Client: The target is a Fis family transcriptional regulator from Salinivibrio: MRKTDKKYDKAIREALTDVCELTMEKVEGFEWLTHEVNYQRFPQSLTVRLMFKDRQTLASFEQSDDYQPALDDMQSRLAAAGVTLKNITRHVQLGTL

The starting antibody Fv is: VH: QVQLVESGGGVVRPGRSLRLSCAASGFTFSDYGMNWVRQAPGKGLEWVAYISSNGDNKYYRDSVKGRFTISRDDSKNTLYLQMNSLRTEDTAVYYCARGVGNGGPEPTFGLIFDVWGLGTTVTVSS VL: DIVMTQSPLSLSVTPGEPASISCRSSQSVRDSKRLTFLDWYLQKPGHSPQLLIYLASKRLSGVPDRFSGSGSGTEYTLKISRVEAEDVGVYYCMQGLEAPLTFGQGTKLEIK

Here is the predicted structure of the unmutated complex.
């Protein structure tokens, strides 16, 4: 992994930690998030997975008024970390354990 | 249901090689990072290796780096561990485990092992 | 490497009584953003490990509520409010903050 990839990886982890904490405060059933990235296809390959307690809480979130603001917050925090994404929804997945 | 099944363990002499396989079913294998975790007889758990969901990022504990190679074939829903230059201290039950956490190039940031296989036994003895 | 140290290494409990297992890390497993990357696993005799608790205190779906996790900084605790026969096995803490991922030595829980 290249030095610049490590710098971006750290910045992404820090930004997504802030997203995780805020989402835990606001969204019932949200548990944590993960991300995947291939630095040879950066930033297009970045995927963030929001993990929920069960499929019911996942579906409630996806249909709620909290959904779009959470994605907007994520996009903004990533942009502040130097990661600009044109369409945040292409980079977000929802999941359960 | 979600299931992981390891195979390929056996008894070998030091310096030889083995290849472990882990067959996955009941979930979209290509969405998950995968791990090997081992347990020496009468001992605790020890993380061994990680591969990212897209197969591009691999990480190893220092004691196996250069000897072991983790790989995946998503068309077969199978995780592999190629173990070369085996030593007696590699004797253990080897588990594959599904990782749910940071899937970046390093297996950190809240990584958890939510699904484990049944284990396959590797014995390295002269 | 972050060293995880469990105590006790073995304990024997009368059914229905509480149990407490400690895990100490050589450095904090809480990142700068307040997430605590500490997990608890149970390995029942003859079985592979299973996740019980993640992020120090969150129970995996299906884990009985008699299990609870707590702690911060370098010290973490798994509690079982009322031990049952099916709880026997070896309990491991694990840190997920920093590679290499590391486990505690294990705590063997037995029934008296």
């Amino acid at each position: 992994m290249r030095k610049t990839d490590k710098k971006y990886d750290k910045a992404i982890r820090e930004a997504l930690t802030d997203v995780c904490e805020l989402t835990m405060e606001k969204v019932e059933g949200f548990e944590w998030l993960t991300h995947e990235v291939n630095y040879q296809r950066f930033p297009q390959s970045l995927t963030v997975r929001l993990m929920f307690k069960d499929r019911q809480t996942l579906a409630s979130f996806e249909q709620s008024d909290d959904y779009q603001p959470a994605l907007d917050d994520m996009q903004s925090r990533l942009a502040a970390a130097g990661v600009t994404l044109k369409n945040i929804t292409r980079h977000v997945q929802l999941g359960t354990l | 249901q979600v299931q992981l099944v390891e195979s390929g363990g056996g008894v070998v002499r030091p310096g030889r090689s083995l290849r472990l396989s882990c067959a996955a079913s009941g979930f979209t294998f290509s969405d998950y990072g995968m791990n090997w975790v081992r347990q020496a007889p009468g001992k605790g758990l020890e993380w061994v290796a990680y591969i990212s969901s897209n197969g591009d990022n691999k990480y190893y504990r220092d004691s196996v780096k250069g000897r072991f190679t983790i790989s995946r074939d998503d068309s077969k829903n199978t995780l592999y561990l190629q173990m070369n230059s085996l030593r007696t201290e590699d004797t253990a039950v080897y588990y594959c485990a599904r990782g749910v956490g940071n899937g970046g190039p390093e297996p950190t940031f809240g990584l958890i092992f939510d699904v484990w296989g049944l284990g396959t036994t590797v014995t390295v003895s002269s | 490497d972050i060293v995880m140290t469990q105590s006790p290494l073995s304990l024997s409990v009368t059914p229905g009584e509480p149990a407490s297992i400690s895990c100490r890390s050589s450095q904090s497993v809480r990142d700068s953003k307040r997430l605590t990357f500490l997990d608890w696993y149970l390995q029942k005799p003859g079985h592979s490990p299973q996740l019980l608790i993640y992020l120090a205190s969150k129970r995996l779906s299906g884990v009985p509520d008699r299990f609870s996790g707590s702690g911060s900084g370098t010290e973490y605790t798994l509690k079982i409010s009322r031990v049952e026969a099916e709880d026997v096995g070896v309990y491991y803490c694990m840190q997920g903050l920093e590679a290499p991922l590391t486990f505690g030595q294990g705590t063997k829980l037995e029934i008296k």

How does it sit?

Consultant: Every structure and binding verdict here is a prediction from a modelled interface, not a measurement. Numbering is sequential along each chain.

Heavy-chain CDR-H3 lies along a target strand, with G101, G103 and G104 making backbone hydrogen bonds to target T34 or H35. Heavy-chain D31, S53 and D56 hydrogen-bond to target R49, E36 and N38, respectively. Both chains pack around target W32 and L97, and light-chain CDR-L1 reaches the target's helical T17 and E21.

Client: How does the candidate with heavy-chain G101P/I112Q compare with the start?

Consultant: It probably underperforms it by far. Heavy-chain G101 bonds to target T34 and heavy-chain I112 rests against target W32, but the candidate has no reliable pose to compare. Proline removes a backbone NH and glutamine puts a polar group by an aromatic ring, so either substitution could be responsible.

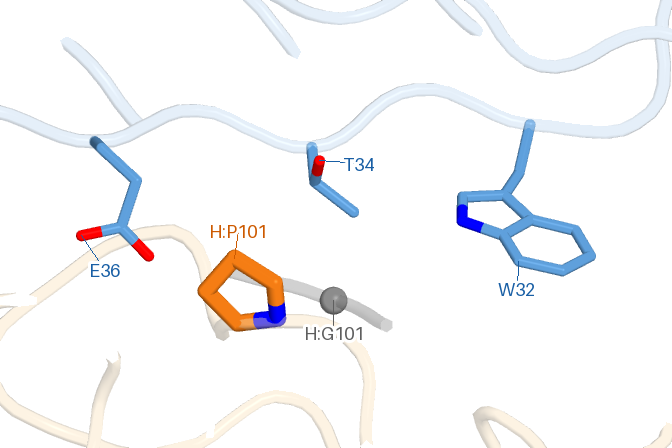
Heavy-chain G101P near target W32, T34 and E36, with the old side chain gray, the new one orange and target residues blue. The close-ups each come from a single predicted structure, whose polar contacts are dashed; the text follows the consensus of the predictions, so the two can differ.

Client: Is binding enhanced by heavy-chain D56L/I112F?

Consultant: No, predicted binding is greatly diminished, and the placement is uncertain. Leucine cannot keep aspartate's hydrogen bond to target N38, and phenylalanine may be too bulky for isoleucine's place against target W32.

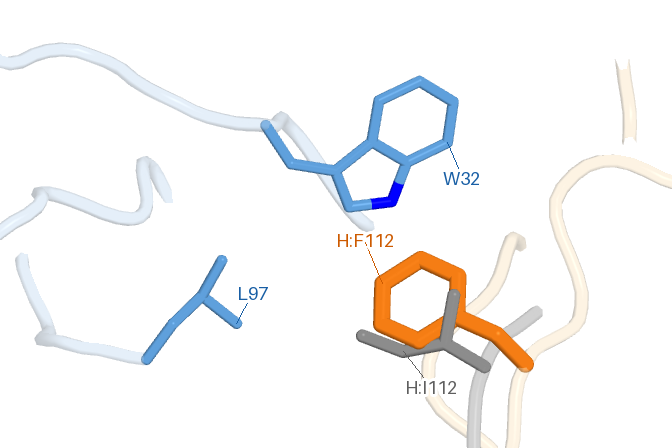
Heavy-chain I112F beside target W32 and L97.

Client: Does heavy-chain D56Y/G101H/G104W leave binding intact?

Consultant: No, it is predicted to impair binding. The original residues hydrogen-bond to target N38, T34 and H35, respectively, and no dependable pose emerges with the replacements. Large rings replacing glycines may keep the loop off the strand.

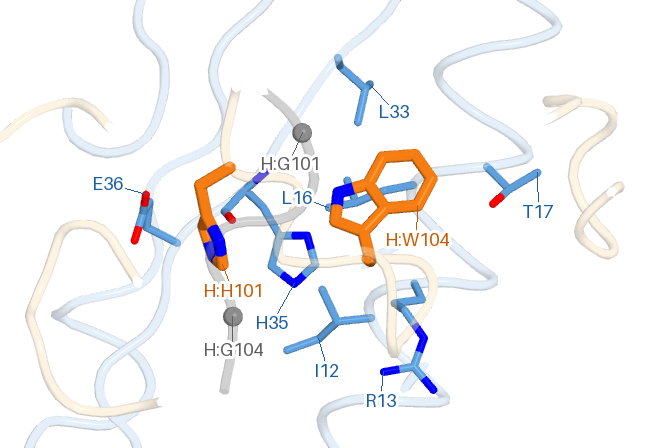
Heavy-chain G104W and G101H, overlaid on the earlier pose, near target R13, L16, L33 and H35.

Client: Is heavy-chain G101L/G103D enhancing, neutral or detrimental for affinity?

Consultant: Strongly detrimental, as modelled. Both glycines make backbone bonds to the target strand, at T34 and H35. The new contacts cannot be read with confidence, but added side chains could crowd the loop or restrict its shape.

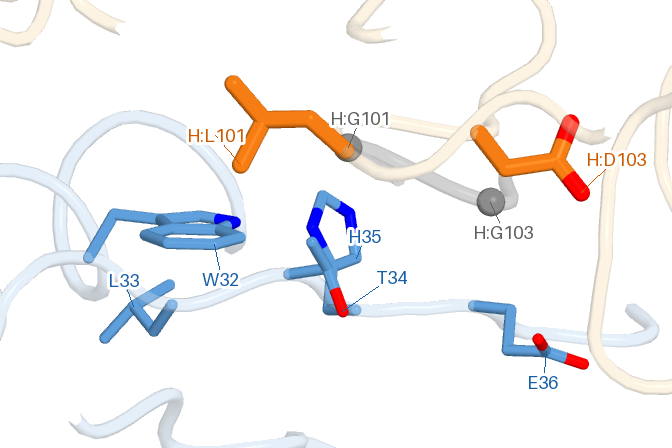
Heavy-chain G101L/G103D beside target W32 through E36.

Client: Evaluate heavy-chain N102S/P105F against the start.

Consultant: It probably outperforms it, and becomes the working design. Where asparagine bonds to target H35, serine bonds to that residue's backbone, touches target E36 and uses its own backbone to bond to target T34. Phenylalanine keeps proline's contacts with target M1, D9 and Y39 and adds D5, plausibly because its ring covers more surface.

The pose also shifts. Light-chain K33 gains target L33, light-chain L35 trades target C20 for W32, and light-chain R34 loses its backbone bond to target E21. Neither substitution can take sole credit.

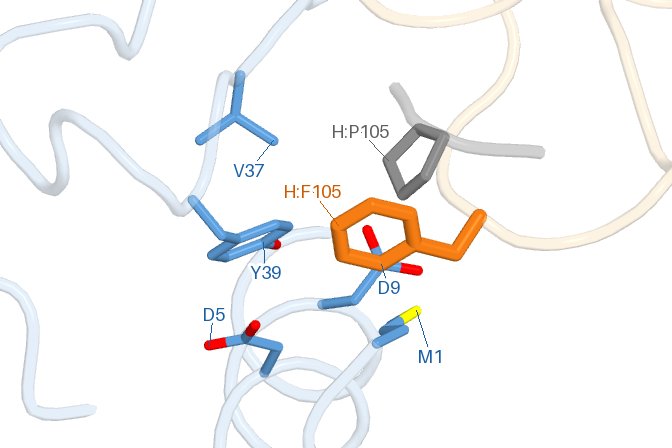
Heavy-chain P105F among target M1, D5, D9, V37 and Y39.

Client: Does heavy-chain D114G with light-chain Y54L enhance binding?

Consultant: No, it is expected to diminish binding sharply, with no trustworthy pose. Both original residues touch target L97, and the tyrosine also packs against and hydrogen-bonds to target E31. Glycine and leucine probably leave that patch less well covered.

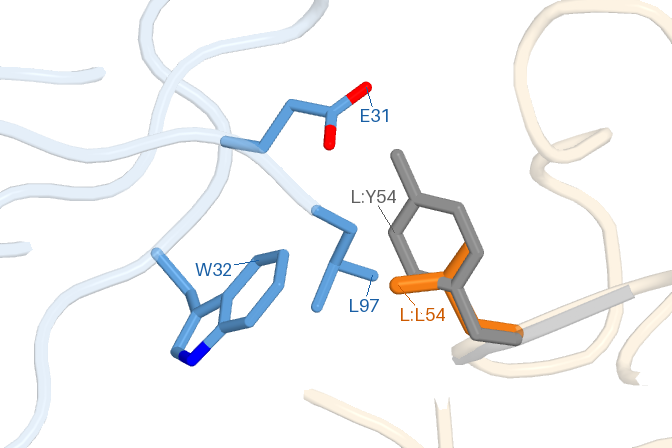
Light-chain Y54L, overlaid on the earlier pose, near target E31, W32 and L97.

Client: Does binding stay intact with heavy-chain D31Y/S53W and light-chain K33S?

Consultant: No, predicted binding is impaired. Tyrosine keeps the backbone bond to target R49 and adds contact with Q93. Tryptophan packs against target E36 and still bonds to it, though no longer through its backbone, and heavy-chain Y50 gains a bond there. Light-chain S33 keeps target T17 but loses L33. Added contacts evidently need not outweigh lost ones.

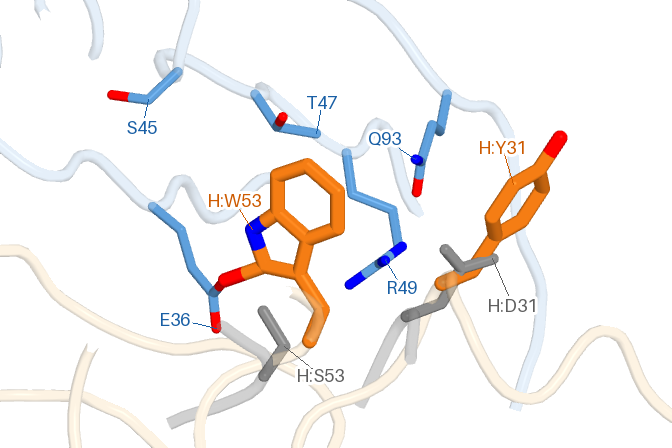
Heavy-chain S53W and D31Y near target E36, R49 and Q93.

Client: How would you classify heavy-chain D31S with light-chain R34G?

Consultant: Detrimental to computed affinity. Serine preserves the backbone bond to target R49, while glycine gives up arginine's salt bridge to target E21. That lost charge pair is a plausible cause, though it is not isolated.

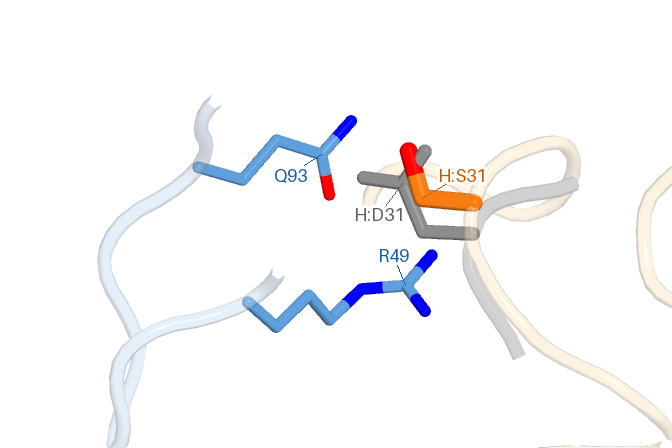
Heavy-chain D31S beside target R49 and Q93.

Client: How does heavy-chain S102N/I112F/D114E compare with the working design?

Consultant: It probably falls far short, and its pose is unresolved. It replaces the serine bonded to target T34 and H35 and enlarges two residues at the target's W32 and L97 patch. Both candidates containing heavy-chain I112F fare badly, which suggests crowding without proving it.

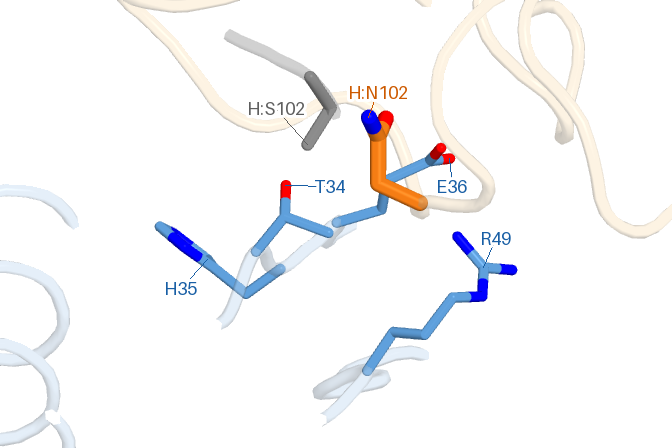
Heavy-chain S102N, overlaid on the earlier pose, near target T34, H35 and E36.

Client: Is binding enhanced by heavy-chain G33A/G103S with light-chain K33M?

Consultant: Yes, predicted binding is enhanced, and all three join the working design. Heavy-chain G103 has no stable contact by this stage, whereas serine pairs backbone to backbone with target H35 and V37. Methionine keeps lysine's contacts with target T17 and L33 and adds L16, so an uncharged chain may suit those leucines better. Alanine, like the glycine before it, only grazes target E36, and heavy-chain S102 loses its backbone bond to target T34. The individual contributions cannot be separated.

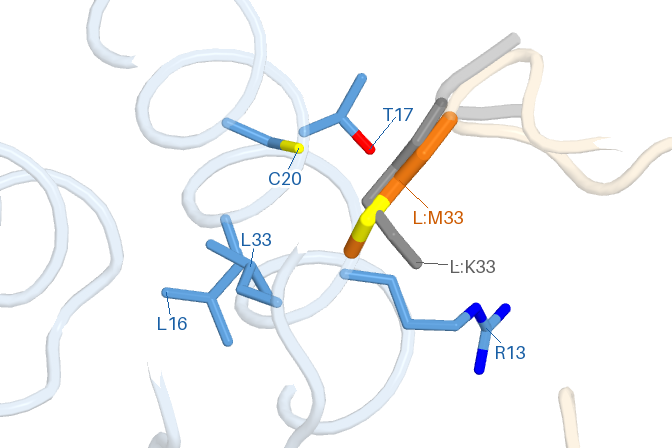
Light-chain K33M near target L16, T17 and L33.

Client: Does heavy-chain D56P/G101F with light-chain F37L leave binding intact?

Consultant: No, it severely impairs modelled binding. Proline forfeits aspartate's hydrogen bond to target N38 and salt bridge to R41, and leucine loses the contact with target W32. Heavy-chain F101 packs against target W32 and T34, where glycine only skims the strand. However, heavy-chain S53, V100 and S102 lose interactions with target E36, M51 and H35, respectively, as though the ring displaces its neighbors.

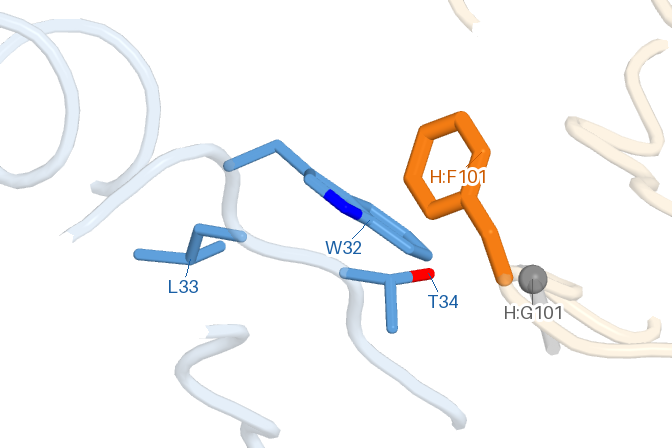
Heavy-chain G101F beside target W32, L33 and T34.

Client: Classify heavy-chain S53Y with light-chain Y54I: enhancing, neutral or detrimental?

Consultant: Strongly detrimental, by prediction. Heavy-chain Y53 trades serine's hydrogen bonds to target E36 for packing there and a bond to target T47. Light-chain I54 touches target W32 and L97 but loses E31, and heavy-chain F105 loses target D5. Both target glutamates seem to prefer hydroxyl partners at the original reach.

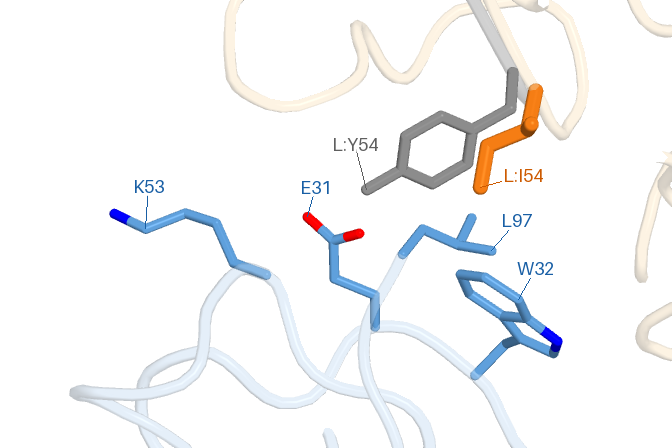
Light-chain Y54I among target E31, W32, K53 and L97.

Client: Evaluate heavy-chain S52N/S102E against the working design.

Consultant: It probably underperforms it. Asparagine loses a faint contact with target E36. Glutamate keeps serine's interactions with target H35, adds a bond there and touches target T34, but heavy-chain D56 loses its salt bridge to target R41. Extra negative charge near target E36 may also hurt.

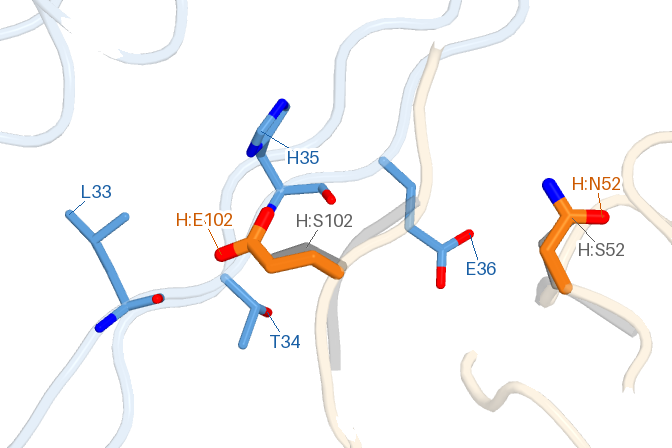
Heavy-chain S52N/S102E near target L33 through E36.

Client: Does heavy-chain N54D/F113I enhance binding?

Consultant: Yes, it is predicted to, and both substitutions enter the working design. The contacts do not explain why. Heavy-chain position 54 only brushes the target near R41 before and after, and position 113 makes no lasting contact. Heavy-chain S53 even loses its backbone bond to target E36, and heavy-chain D56 its packing against target N38 and salt bridge to R41.

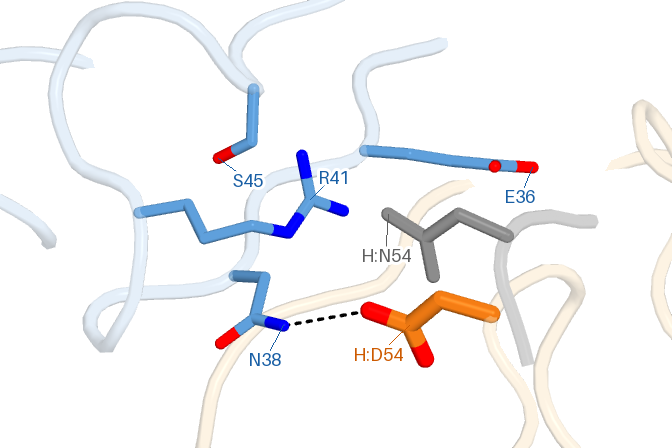
Heavy-chain N54D near target E36, N38, R41 and S45.

Client: Is binding left intact by heavy-chain G101P with light-chain K58N?

Consultant: No, expected binding is badly impaired. Asparagine still touches target E31, proline keeps only glycine's glancing contact with target T34, and light-chain M33 gains target R13. But heavy-chain D56 and S102 lose hydrogen bonds to target N38 and the H35 backbone, and heavy-chain V100 loses target M51. Proline may distort the loop.

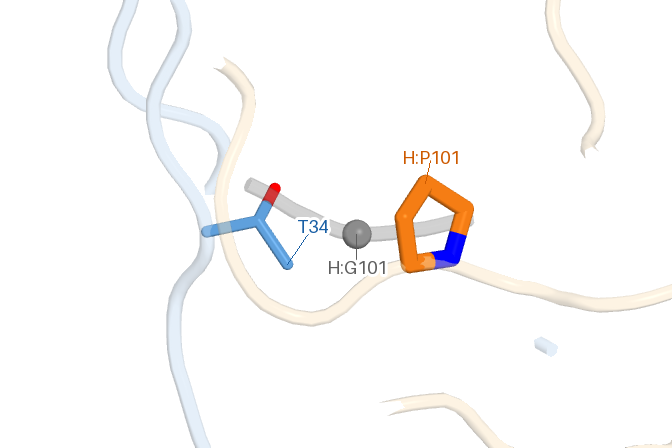
Heavy-chain G101P beside target T34.

Client: Which design is best overall?

Consultant: The one with heavy-chain G33A/N54D/N102S/G103S/P105F/F113I and light-chain K33M. It is predicted to bind far better than the start, with a confidently modelled interface: VH: QVQLVESGGGVVRPGRSLRLSCAASGFTFSDYAMNWVRQAPGKGLEWVAYISSDGDNKYYRDSVKGRFTISRDDSKNTLYLQMNSLRTEDTAVYYCARGVGSSGFEPTFGLIIDVWGLGTTVTVSS VL: DIVMTQSPLSLSVTPGEPASISCRSSQSVRDSMRLTFLDWYLQKPGHSPQLLIYLASKRLSGVPDRFSGSGSGTEYTLKISRVEAEDVGVYYCMQGLEAPLTFGQGTKLEIK

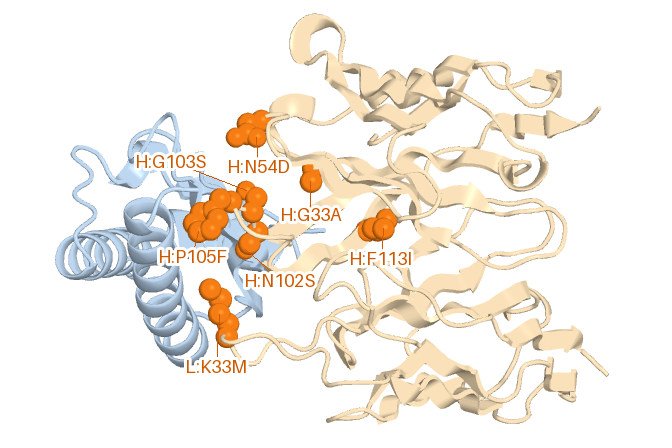
The final complex, with the target pale blue, the binder pale orange and side chains that differ from the start as orange spheres.

Client: What does this target want from a binder?

Consultant: The predictions favor small residues along the strand around target H35: glycine at heavy-chain 101 and 104, and serine at 102 and 103. They favor an aromatic ring at heavy-chain 105, against target Y39 and the N-terminal residues, and a flexible nonpolar chain at light-chain 33, against target L16 and L33.

Around target W32 and L97, they favor keeping aliphatic heavy-chain V100 and I112 and aromatic light-chain F37 and Y54. That tyrosine's hydroxyl also serves target E31, while heavy-chain S53 and D56 supply short polar partners for target E36 and N38.

Because substitutions always come in groups, these preferences are inferences. The predictions argue against proline or bulk at heavy-chain 101, phenylalanine or glutamine at heavy-chain 112, aliphatic replacements for light-chain Y54, and trading established hydrogen bonds for extra packing.